# Side-chain substitutions in a minibinder against TsaE

The site considered here on TsaE, a bacterial protein of tRNA threonylcarbamoyladenosine biosynthesis, poses a problem of mixed chemistry. Leucines and aromatic rings lie among acidic side chains and lysines, on a surface built from both helix and loop. A binder has to cover the nonpolar groups while leaving the neighboring charges with either a partner or access to water. All structures and outcomes described here come from computation, and none has been tested by experiment.

Target sequence: MKKVSNSVTSTLKIGRIISRHLQPGDIILLYGALGAGKTVLAKGIAQGLGISKDKVISPTFVLLRVHKGKHPLHHFDFYRLKAPHDILALGYEEYFYSEGITLIEWPERLKFLLPKEFLKIKLSAKAANSRVLEFIARGPAYKRLLGKFNEDLRD

Starting minibinder, 93 residues: MSEEIYRRATALAAEYDAVVERKNGGNALLIPLRDPEGEVRAVLAARRSPDGRTYKFRAINENNDDASKTIPSTSGADTVIDIMRAFLDLLSQ

Modelled complex:
């Protein structure tokens, strides 16, 4: 499924709509170049979970930030991950399969440690303030989740 | 993890041509298994839980082997090393 966003405000709104159906244990992978809008989308998702968007800053240097909201939000950013296996020292699996929602920027850095089931969102620039958001589900639960997003994002 | 566990884990890893990496202020030991090109193909992690009450182990490779075990942190070094050996054997098959 593809959606076009023509503004930061629209990207934030898409994030809020997405959050309506997220459940504990859900894993969202954010793909896209630096500046593609991944953190803006993350702010929108956090807003929909009752987390102030001003508290949502990409955890690029700390690898993980945890926010309290309707559900805990585990915000990972693996941009600076030197070796994929280093995430095991964090006990990252306790976050992925726990009571919270997991949001991962730069998930390609994980190589074979990438979860097998997830919702992938790829952001790409269409124009200066315009983005294409492509949604890809892996696994039966995420295919059902994507169907709900498609209904809510219909217009 | 104790210095005794680290020292013995280092000797164990050498039997698999591997090196122990200490992380998280010594609370985690990682043993990556590398191919001839130096790429990590499997890893064993042993870490102390955040509350300090358990040791947690995970062995995972690119071939879908994924095993874990949790034991009390009161467990002796022999037990910790035996678990690490069993997991390294699993990853080396």
């Amino acid at each position: 499924m593809k959606k076009v966003s023509n503004s930061v405000t629209s990207t934030l709104k898409i994030g809020r709509i997405i959050s309506r159906h997220l459940q504990p244990g859900d894993i969202i992978l954010l793909y896209g170049a630096l500046g593609a809008g991944k953190t803006v989308l993350a702010k929108g998702i956090a807003q929909g979970l009752g987390i102030s968007k001003d508290k949502v800053i990409s955890p690029t240097f700390v690898l993980l930030r945890v926010h309290k909201g309707k559900h805990p939000l585990h915000h990972f950013d693996f941009y600076r991950l030197k070796a994929p296996h280093d995430i095991l020292a964090l006990g990252y699996e306790e976050y992925f399969y726990s009571e919270g929602i997991t949001l991962i920027e730069w998930p390609e850095r994980l190589k074979f440690l990438l979860p097998k089931e997830f919702l992938k969102i790829k952001l790409s620039a269409k124009a200066a303030n315009s983005r294409v958001l492509e949604f890809i589900a892996r696994g039966p639960a995420y295919k059902r989740l994507l169907g709900k997003f498609n209904e809510d994002l219909r217009d | 993890m104790s210095e005794e566990i680290y020292r013995r884990a280092t000797a164990l890893a050498a039997e698999y041509d591997a090196v122990v990496e200490r992380k998280n202020g010594g609370n985690a030991l990682l043993i990556p298994l590398r191919d001839p090109e130096g790429e990590v193909r499997a890893v064993l992690a042993a870490r102390r839980s955040p509350d300090g009450r358990t040791y947690k182990f995970r062995a995972i490779n690119e071939n879908n082997d994924d095993a874990s075990k949790t034991i009390p942190s009161t467990s002796g070094a022999d037990t910790v090393i035996d678990i690490m050996r069993a997991f390294l054997d699993l990853l080396s098959q």

The starting design meets the site mainly through its β-strands. Binder L30, V43 and A45 cover target L88, while binder K23, R47, K56 and R58 form salt bridges with the target's acidic residues. Each mutant is made from, and compared with, the best design so far, called the incumbent. All substitutions are in the binder.

## 1. R58L

R58L is predicted to bind far better than the starting design. On strand 4, the arginine forms a hydrogen bond with target Y92 and a salt bridge with target E93. Leucine gives up both and instead rests against target L88 and E93. Binder I60 also gains contact with target L88 and Y92, and binder N64 bonds to the backbone of target L114, although binder E62 leaves target F112.

A compact nonpolar group probably suits this partly hydrophobic spot better than a long charged one, which is costly to remove from water. R58L is carried forward as the incumbent.

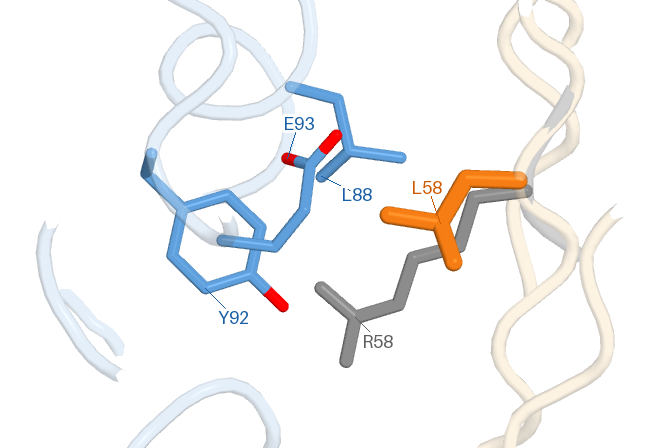
R58L with target L88, Y92 and E93; in the close-ups the old side chain is gray, the new one orange and target residues blue. Only one of the repeated predictions is pictured each time, with dashes for its possible hydrogen bonds; the description keeps to bonds found in a majority of the models.

## 2. N64Q

N64Q is expected to enhance affinity. The asparagine, on strand 5, hydrogen-bonds to the backbone of target L114. Glutamine keeps that bond, adds one to the backbone of target F112 and lies against target K116. Its extra methylene plausibly lets the amide reach more of this loop's backbone.

Elsewhere, binder L58 gains contact with target Y92 and binder E62 returns to target F112. Binder I60 leaves target L88 and Y92, and binder D65 loses a salt bridge with target K116. R58L+N64Q becomes the incumbent.

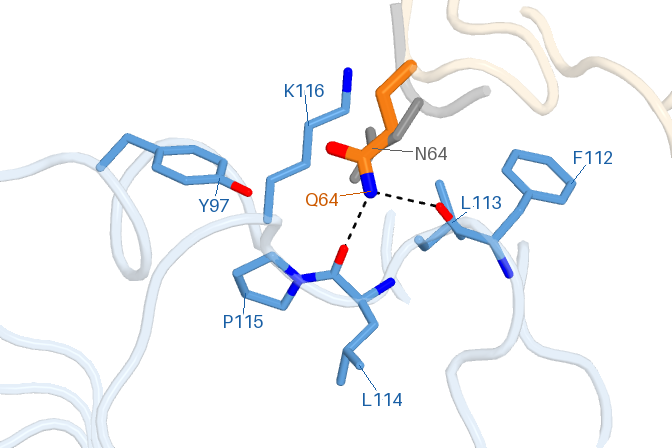
N64Q beside target Y97 and the stretch from F112 to K116.

## 3. L30M

The predicted effect of L30M is strongly negative. Leucine and methionine at this strand 2 position touch the same target residues, H85, L88 and A89, so the contacts do not explain the loss. Branched leucine may fit the helix surface more snugly than the linear, more flexible methionine. The incumbent is unchanged.

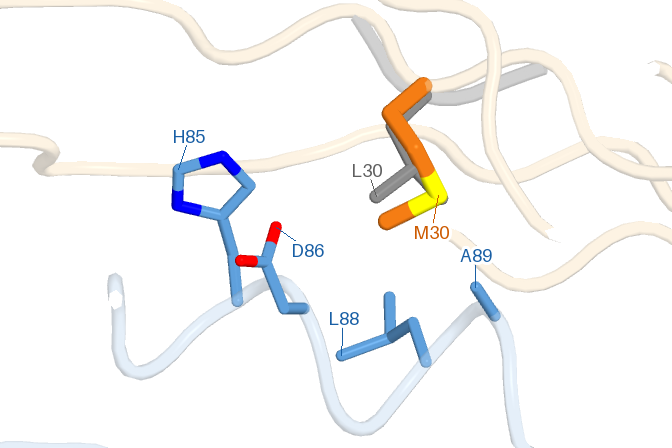
L30M with target H85, D86, L88 and A89.

## 4. E62N

With E62N, predicted binding is much weaker. Both side chains at this loop position contact target F112, but the surrounding interface shifts. Binder I60 gains nonpolar contacts, while binder K56 loses close packing with target E94, binder L58 leaves target Y92, and the backbone of binder N63 loses its hydrogen bond to target K116. Glutamate's length or charge may help position the loop, but this mutant cannot separate the two. The substitution is discarded.

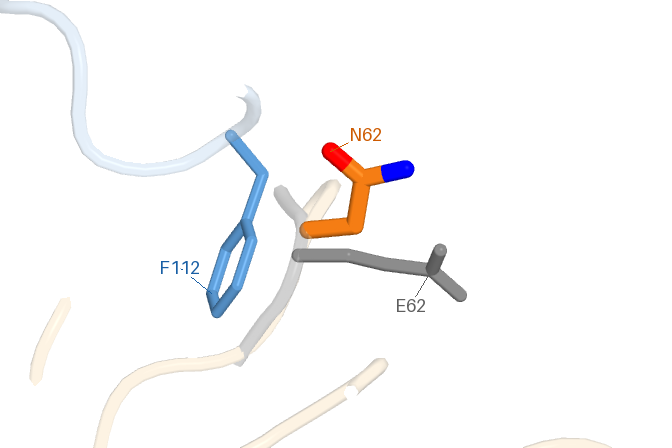
E62N next to target F112.

## 5. E21N

E21N is predicted to impair binding severely. The glutamate on strand 1 hydrogen-bonds to target H85, though it also sits near the like charge of target D86. Asparagine removes that charge but only grazes the histidine. The lost bond appears to be worth more than any relief from repulsion, and E21 stays.

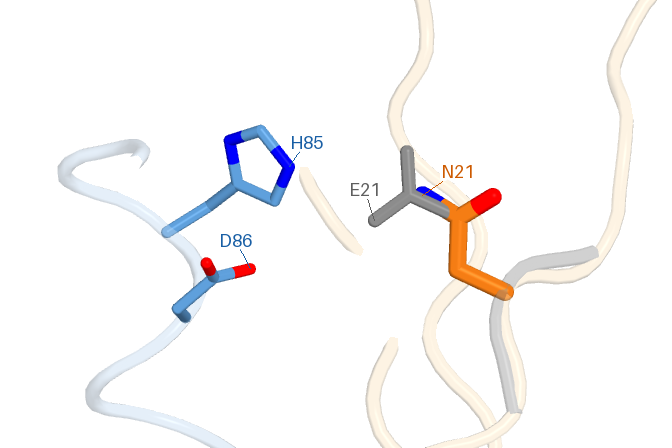
E21N with target H85 and D86.

## 6. V40L

The V40L mutant is predicted to bind worse. In the incumbent, this loop valine makes only marginal contact with target H85 and F112, whereas leucine presses against both. Binder N24 also gains a hydrogen bond to the backbone of target A89, but the backbone bond from binder N63 to target K116 disappears. The added bulk may displace the binder a little, offsetting the extra nonpolar contact. V40 is retained.

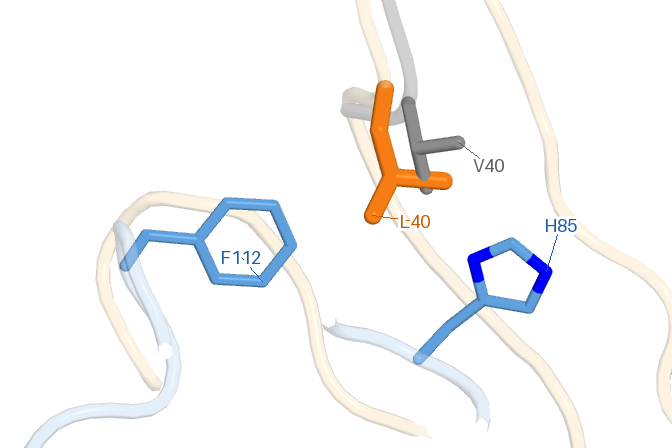
V40L with target H85 and F112.

## 7. R47F

R47F is expected to reduce affinity sharply. The arginine on strand 3 lies over target G91 and forms salt bridges with target E93 and E94. The phenylalanine mutant cannot be placed reliably on the target, so its contacts are unknown. An aromatic ring offers no countercharge to the glutamates, which is a likely reason for the loss. The incumbent stands.

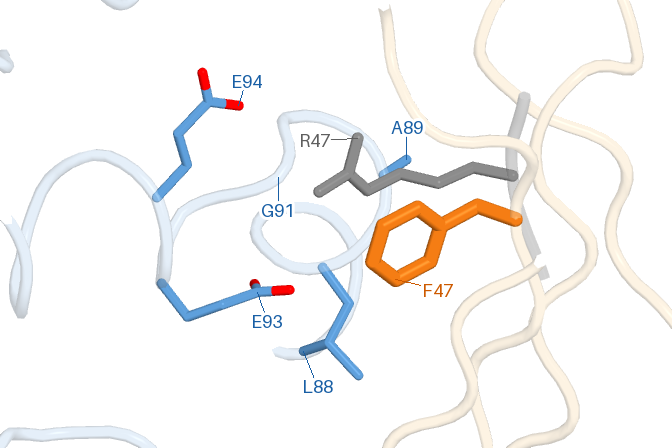
R47F with target L88, A89, G91, E93 and E94.

## 8. Q64G

For Q64G, the predicted effect is negative. Without a side chain, position 64 loses its hydrogen bonds to the backbone of target F112 and L114 and keeps only a faint contact with target K116. This supports the inference that the glutamine side chain anchors this edge of the interface, although glycine may also loosen the strand. Q64 is kept.

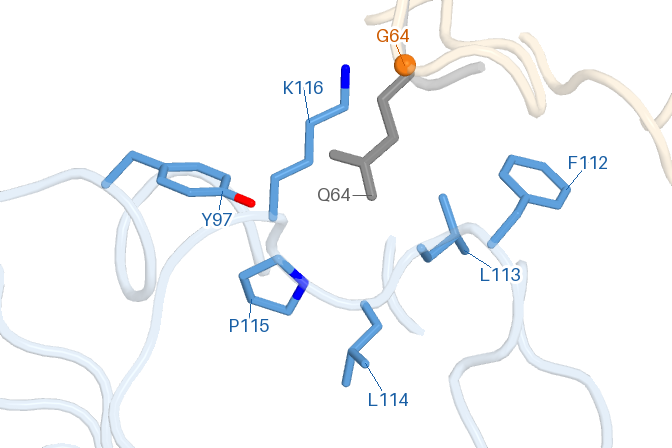
Q64G beside target Y97 and residues F112 through K116.

## 9. L30Y

L30Y is predicted to bind far worse. Leucine's contacts with target H85, L88 and A89 have no counterpart to examine, because the mutant's binding mode is uncertain. Tyrosine may be too bulky for the space against the helix. Since the leucine-sized methionine also fares badly, the position seems to select for shape as well as size. L30 remains.

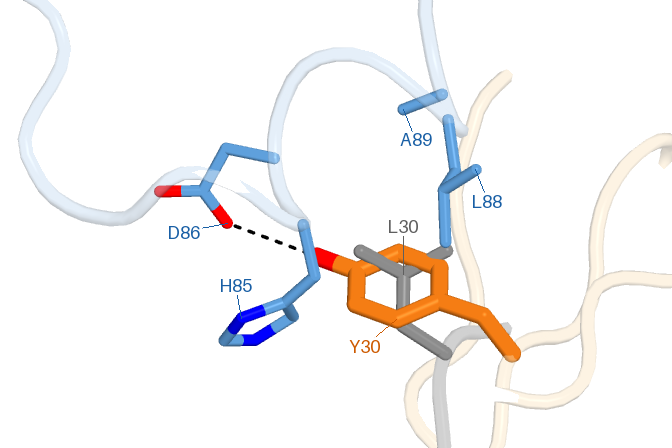
L30Y with target H85, D86, L88 and A89.

## 10. L58D

Predicted binding is far weaker with L58D. The incumbent's leucine contacts target L88, Y92 and E93, whereas aspartate loses this packing and brings a negative charge close to E93. Binder L30 also leaves target L88 and A89, and binder A28 leaves target A89. New contacts from binder V43 and R47 apparently do not compensate.

Leucine thus outperforms both a basic and an acidic residue here, consistent with a preference for nonpolar packing. It stays in place.

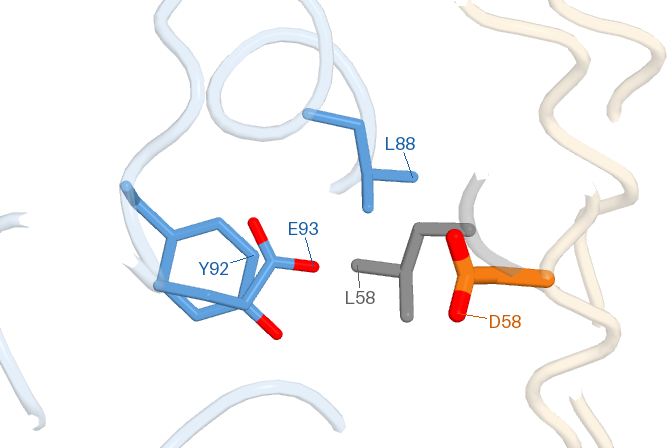
L58D with target L88, Y92 and E93.

## 11. I60V

I60V is expected to reduce affinity. Valine preserves this strand 4 position's contact with target L113, and binder N24 gains a hydrogen bond to the backbone of target A89, so the contacts give no clear cause. With one methylene fewer, valine may fill the space less completely. The incumbent keeps I60.

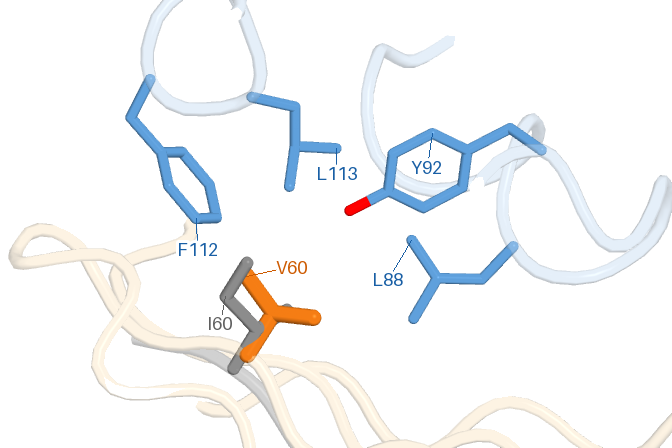
I60V with target L88, Y92, F112 and L113.

## 12. N61V

N61V has a negative predicted effect. Asparagine and valine alike only brush target F112 from strand 4, and the differences lie elsewhere. Binder R47 moves from target G91 toward L88 and A89. Binder K56 gains a salt bridge with target E93 but loses packing with E94, and binder L58 leaves target Y92. The effect is probably indirect, through the seating of the sheet, and N61V is not adopted.

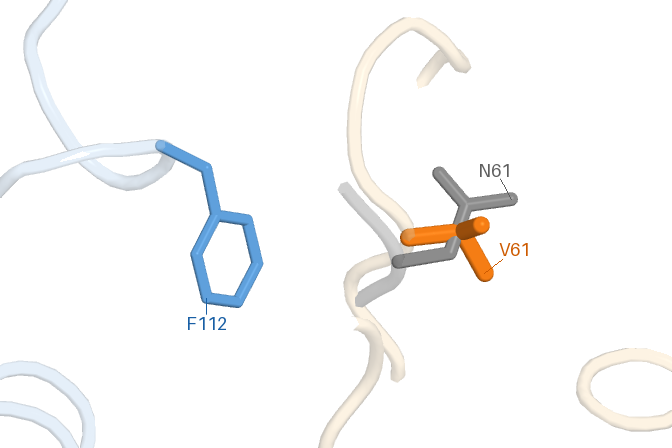
N61V near target F112.

## 13. K56L

K56L is predicted to impair binding greatly. The lysine on strand 4 lies along target E94 and forms a salt bridge with it, while the leucine mutant yields no dependable model of the complex. The same replacement of a basic residue by leucine is favorable at position 58, but there it reaches target L88. Position 56 faces a glutamate and probably needs its charge, so K56 is retained.

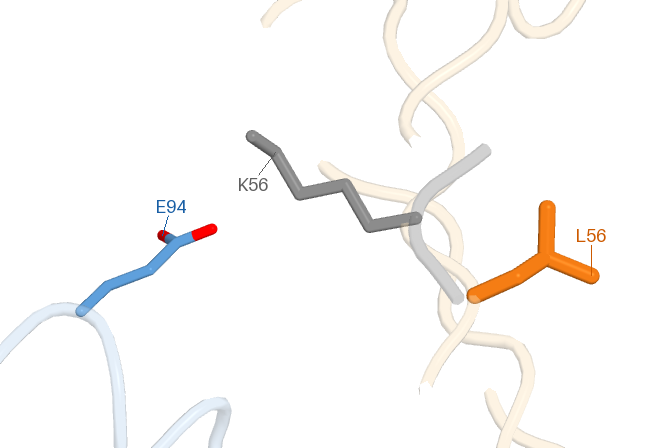
K56L, laid onto the earlier design's pose, with target E94.

## 14. P32Q

P32Q is predicted to bind much worse. The proline on strand 2 rests against target H85. Glutamine maintains that contact and adds a hydrogen bond to the histidine, while binder L58 loses contact with target Y92. These changes hardly explain so large a loss. Proline's rigid ring may shape the strand in a way that the new bond cannot replace. The incumbent is unchanged.

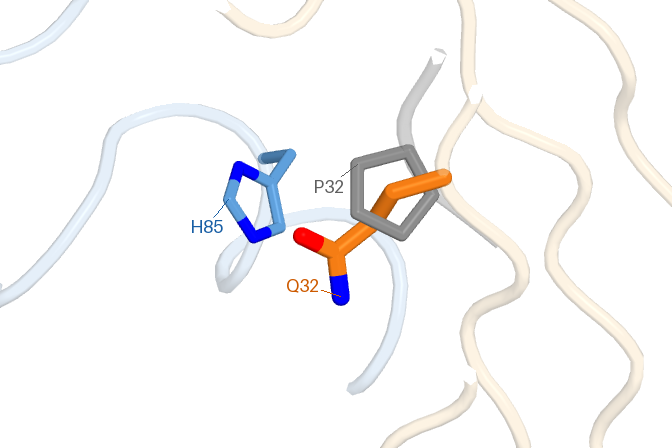
P32Q beside target H85.

## 15. Q64L

The predicted effect of Q64L is strongly negative. Leucine cannot reproduce glutamine's hydrogen bonds to the backbone of target F112 and L114, and it makes no persistent contact with the target. Binder N63 also loses its bond to target K116, while binder I60 gains contact with target L88 and F112. Taken with the asparagine and glycine variants, this suggests that position 64 needs a polar group with sufficient reach. Q64 stays.

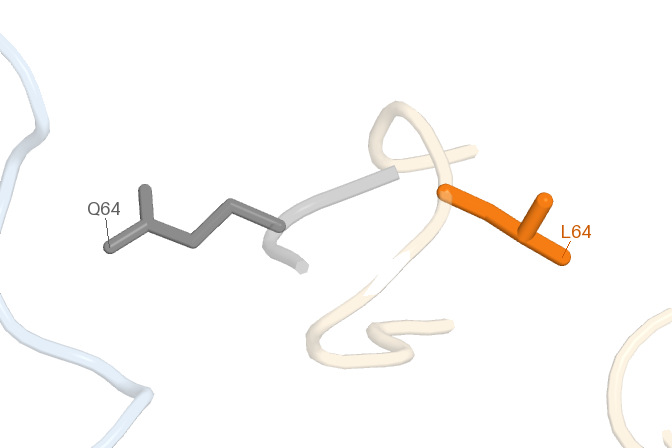
Q64L, with the old binder laid onto the new pose and no target residue close enough to draw.

## 16. N63S

With N63S, predicted binding is weaker. The backbone of this loop asparagine hydrogen-bonds to target K116, which the serine scarcely contacts. Binder N24, V40 and R47 gain contacts, but binder K56 loses packing with target E94 and binder L58 leaves target Y92. Because the lost hydrogen bond involves the binder's main chain, asparagine probably acts by setting the loop's conformation. N63S is discarded.

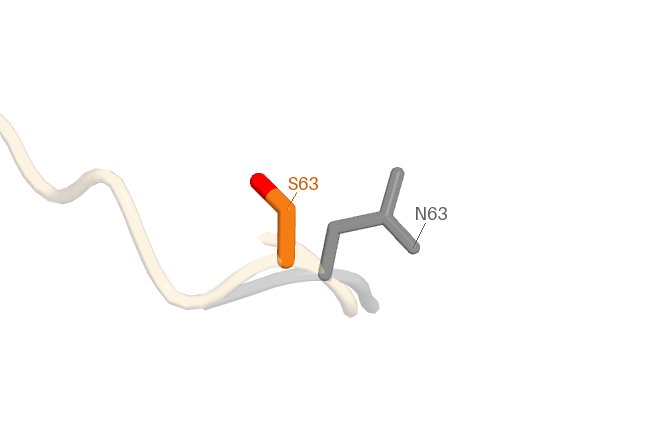
N63S, with no target residue near enough to be shown.

## Final design and site preferences

The best design overall is R58L+N64Q. It is predicted to bind far better than the starting design, and its interface is modelled with confidence.

Final sequence: MSEEIYRRATALAAEYDAVVERKNGGNALLIPLRDPEGEVRAVLAARRSPDGRTYKFLAINENQDDASKTIPSTSGADTVIDIMRAFLDLLSQ

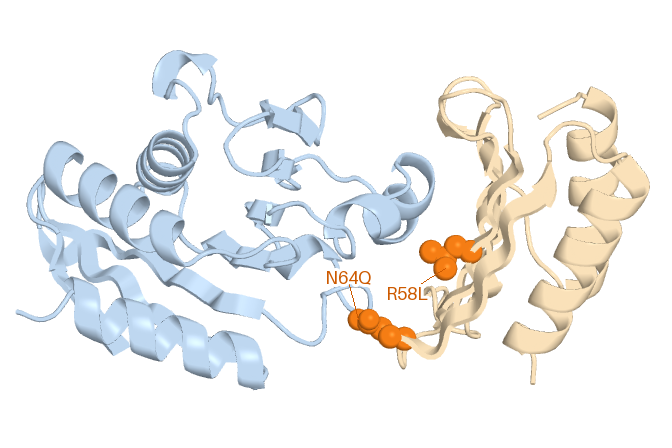
The final complex, with the target pale blue, the binder pale orange and the side chains that differ from the start as orange spheres.

The predictions favor a closely fitted nonpolar center. Binder L30 covers target H85, L88 and A89, and binder L58 covers target L88 and Y92. Binder I60 meets target L113, and P32 meets target H85. Binder A28, V43 and A45 complete this surface, though they are not varied here.

Around that center, the predictions favor specific polar partners. Basic side chains at binder positions 47 and 56 suit target E93 and E94, and glutamate at position 21 reaches target H85. Glutamine at position 64 bonds to the backbone of target F112 and L114, with binder E62 and N63 preferred beside it. Salt bridges from binder K23 to target D86 and from binder E39 to target K111 are present but untested.

The changes to avoid, on these predictions, are a charge at position 58, a different shape at 30, a shorter side chain at 21 or 60, and nonpolar replacements at 47, 56, 61 or 64. An added contact is not sufficient in itself: the extra packing of V40L and the extra hydrogen bond of P32Q both come with lost contacts elsewhere and weaker predicted binding.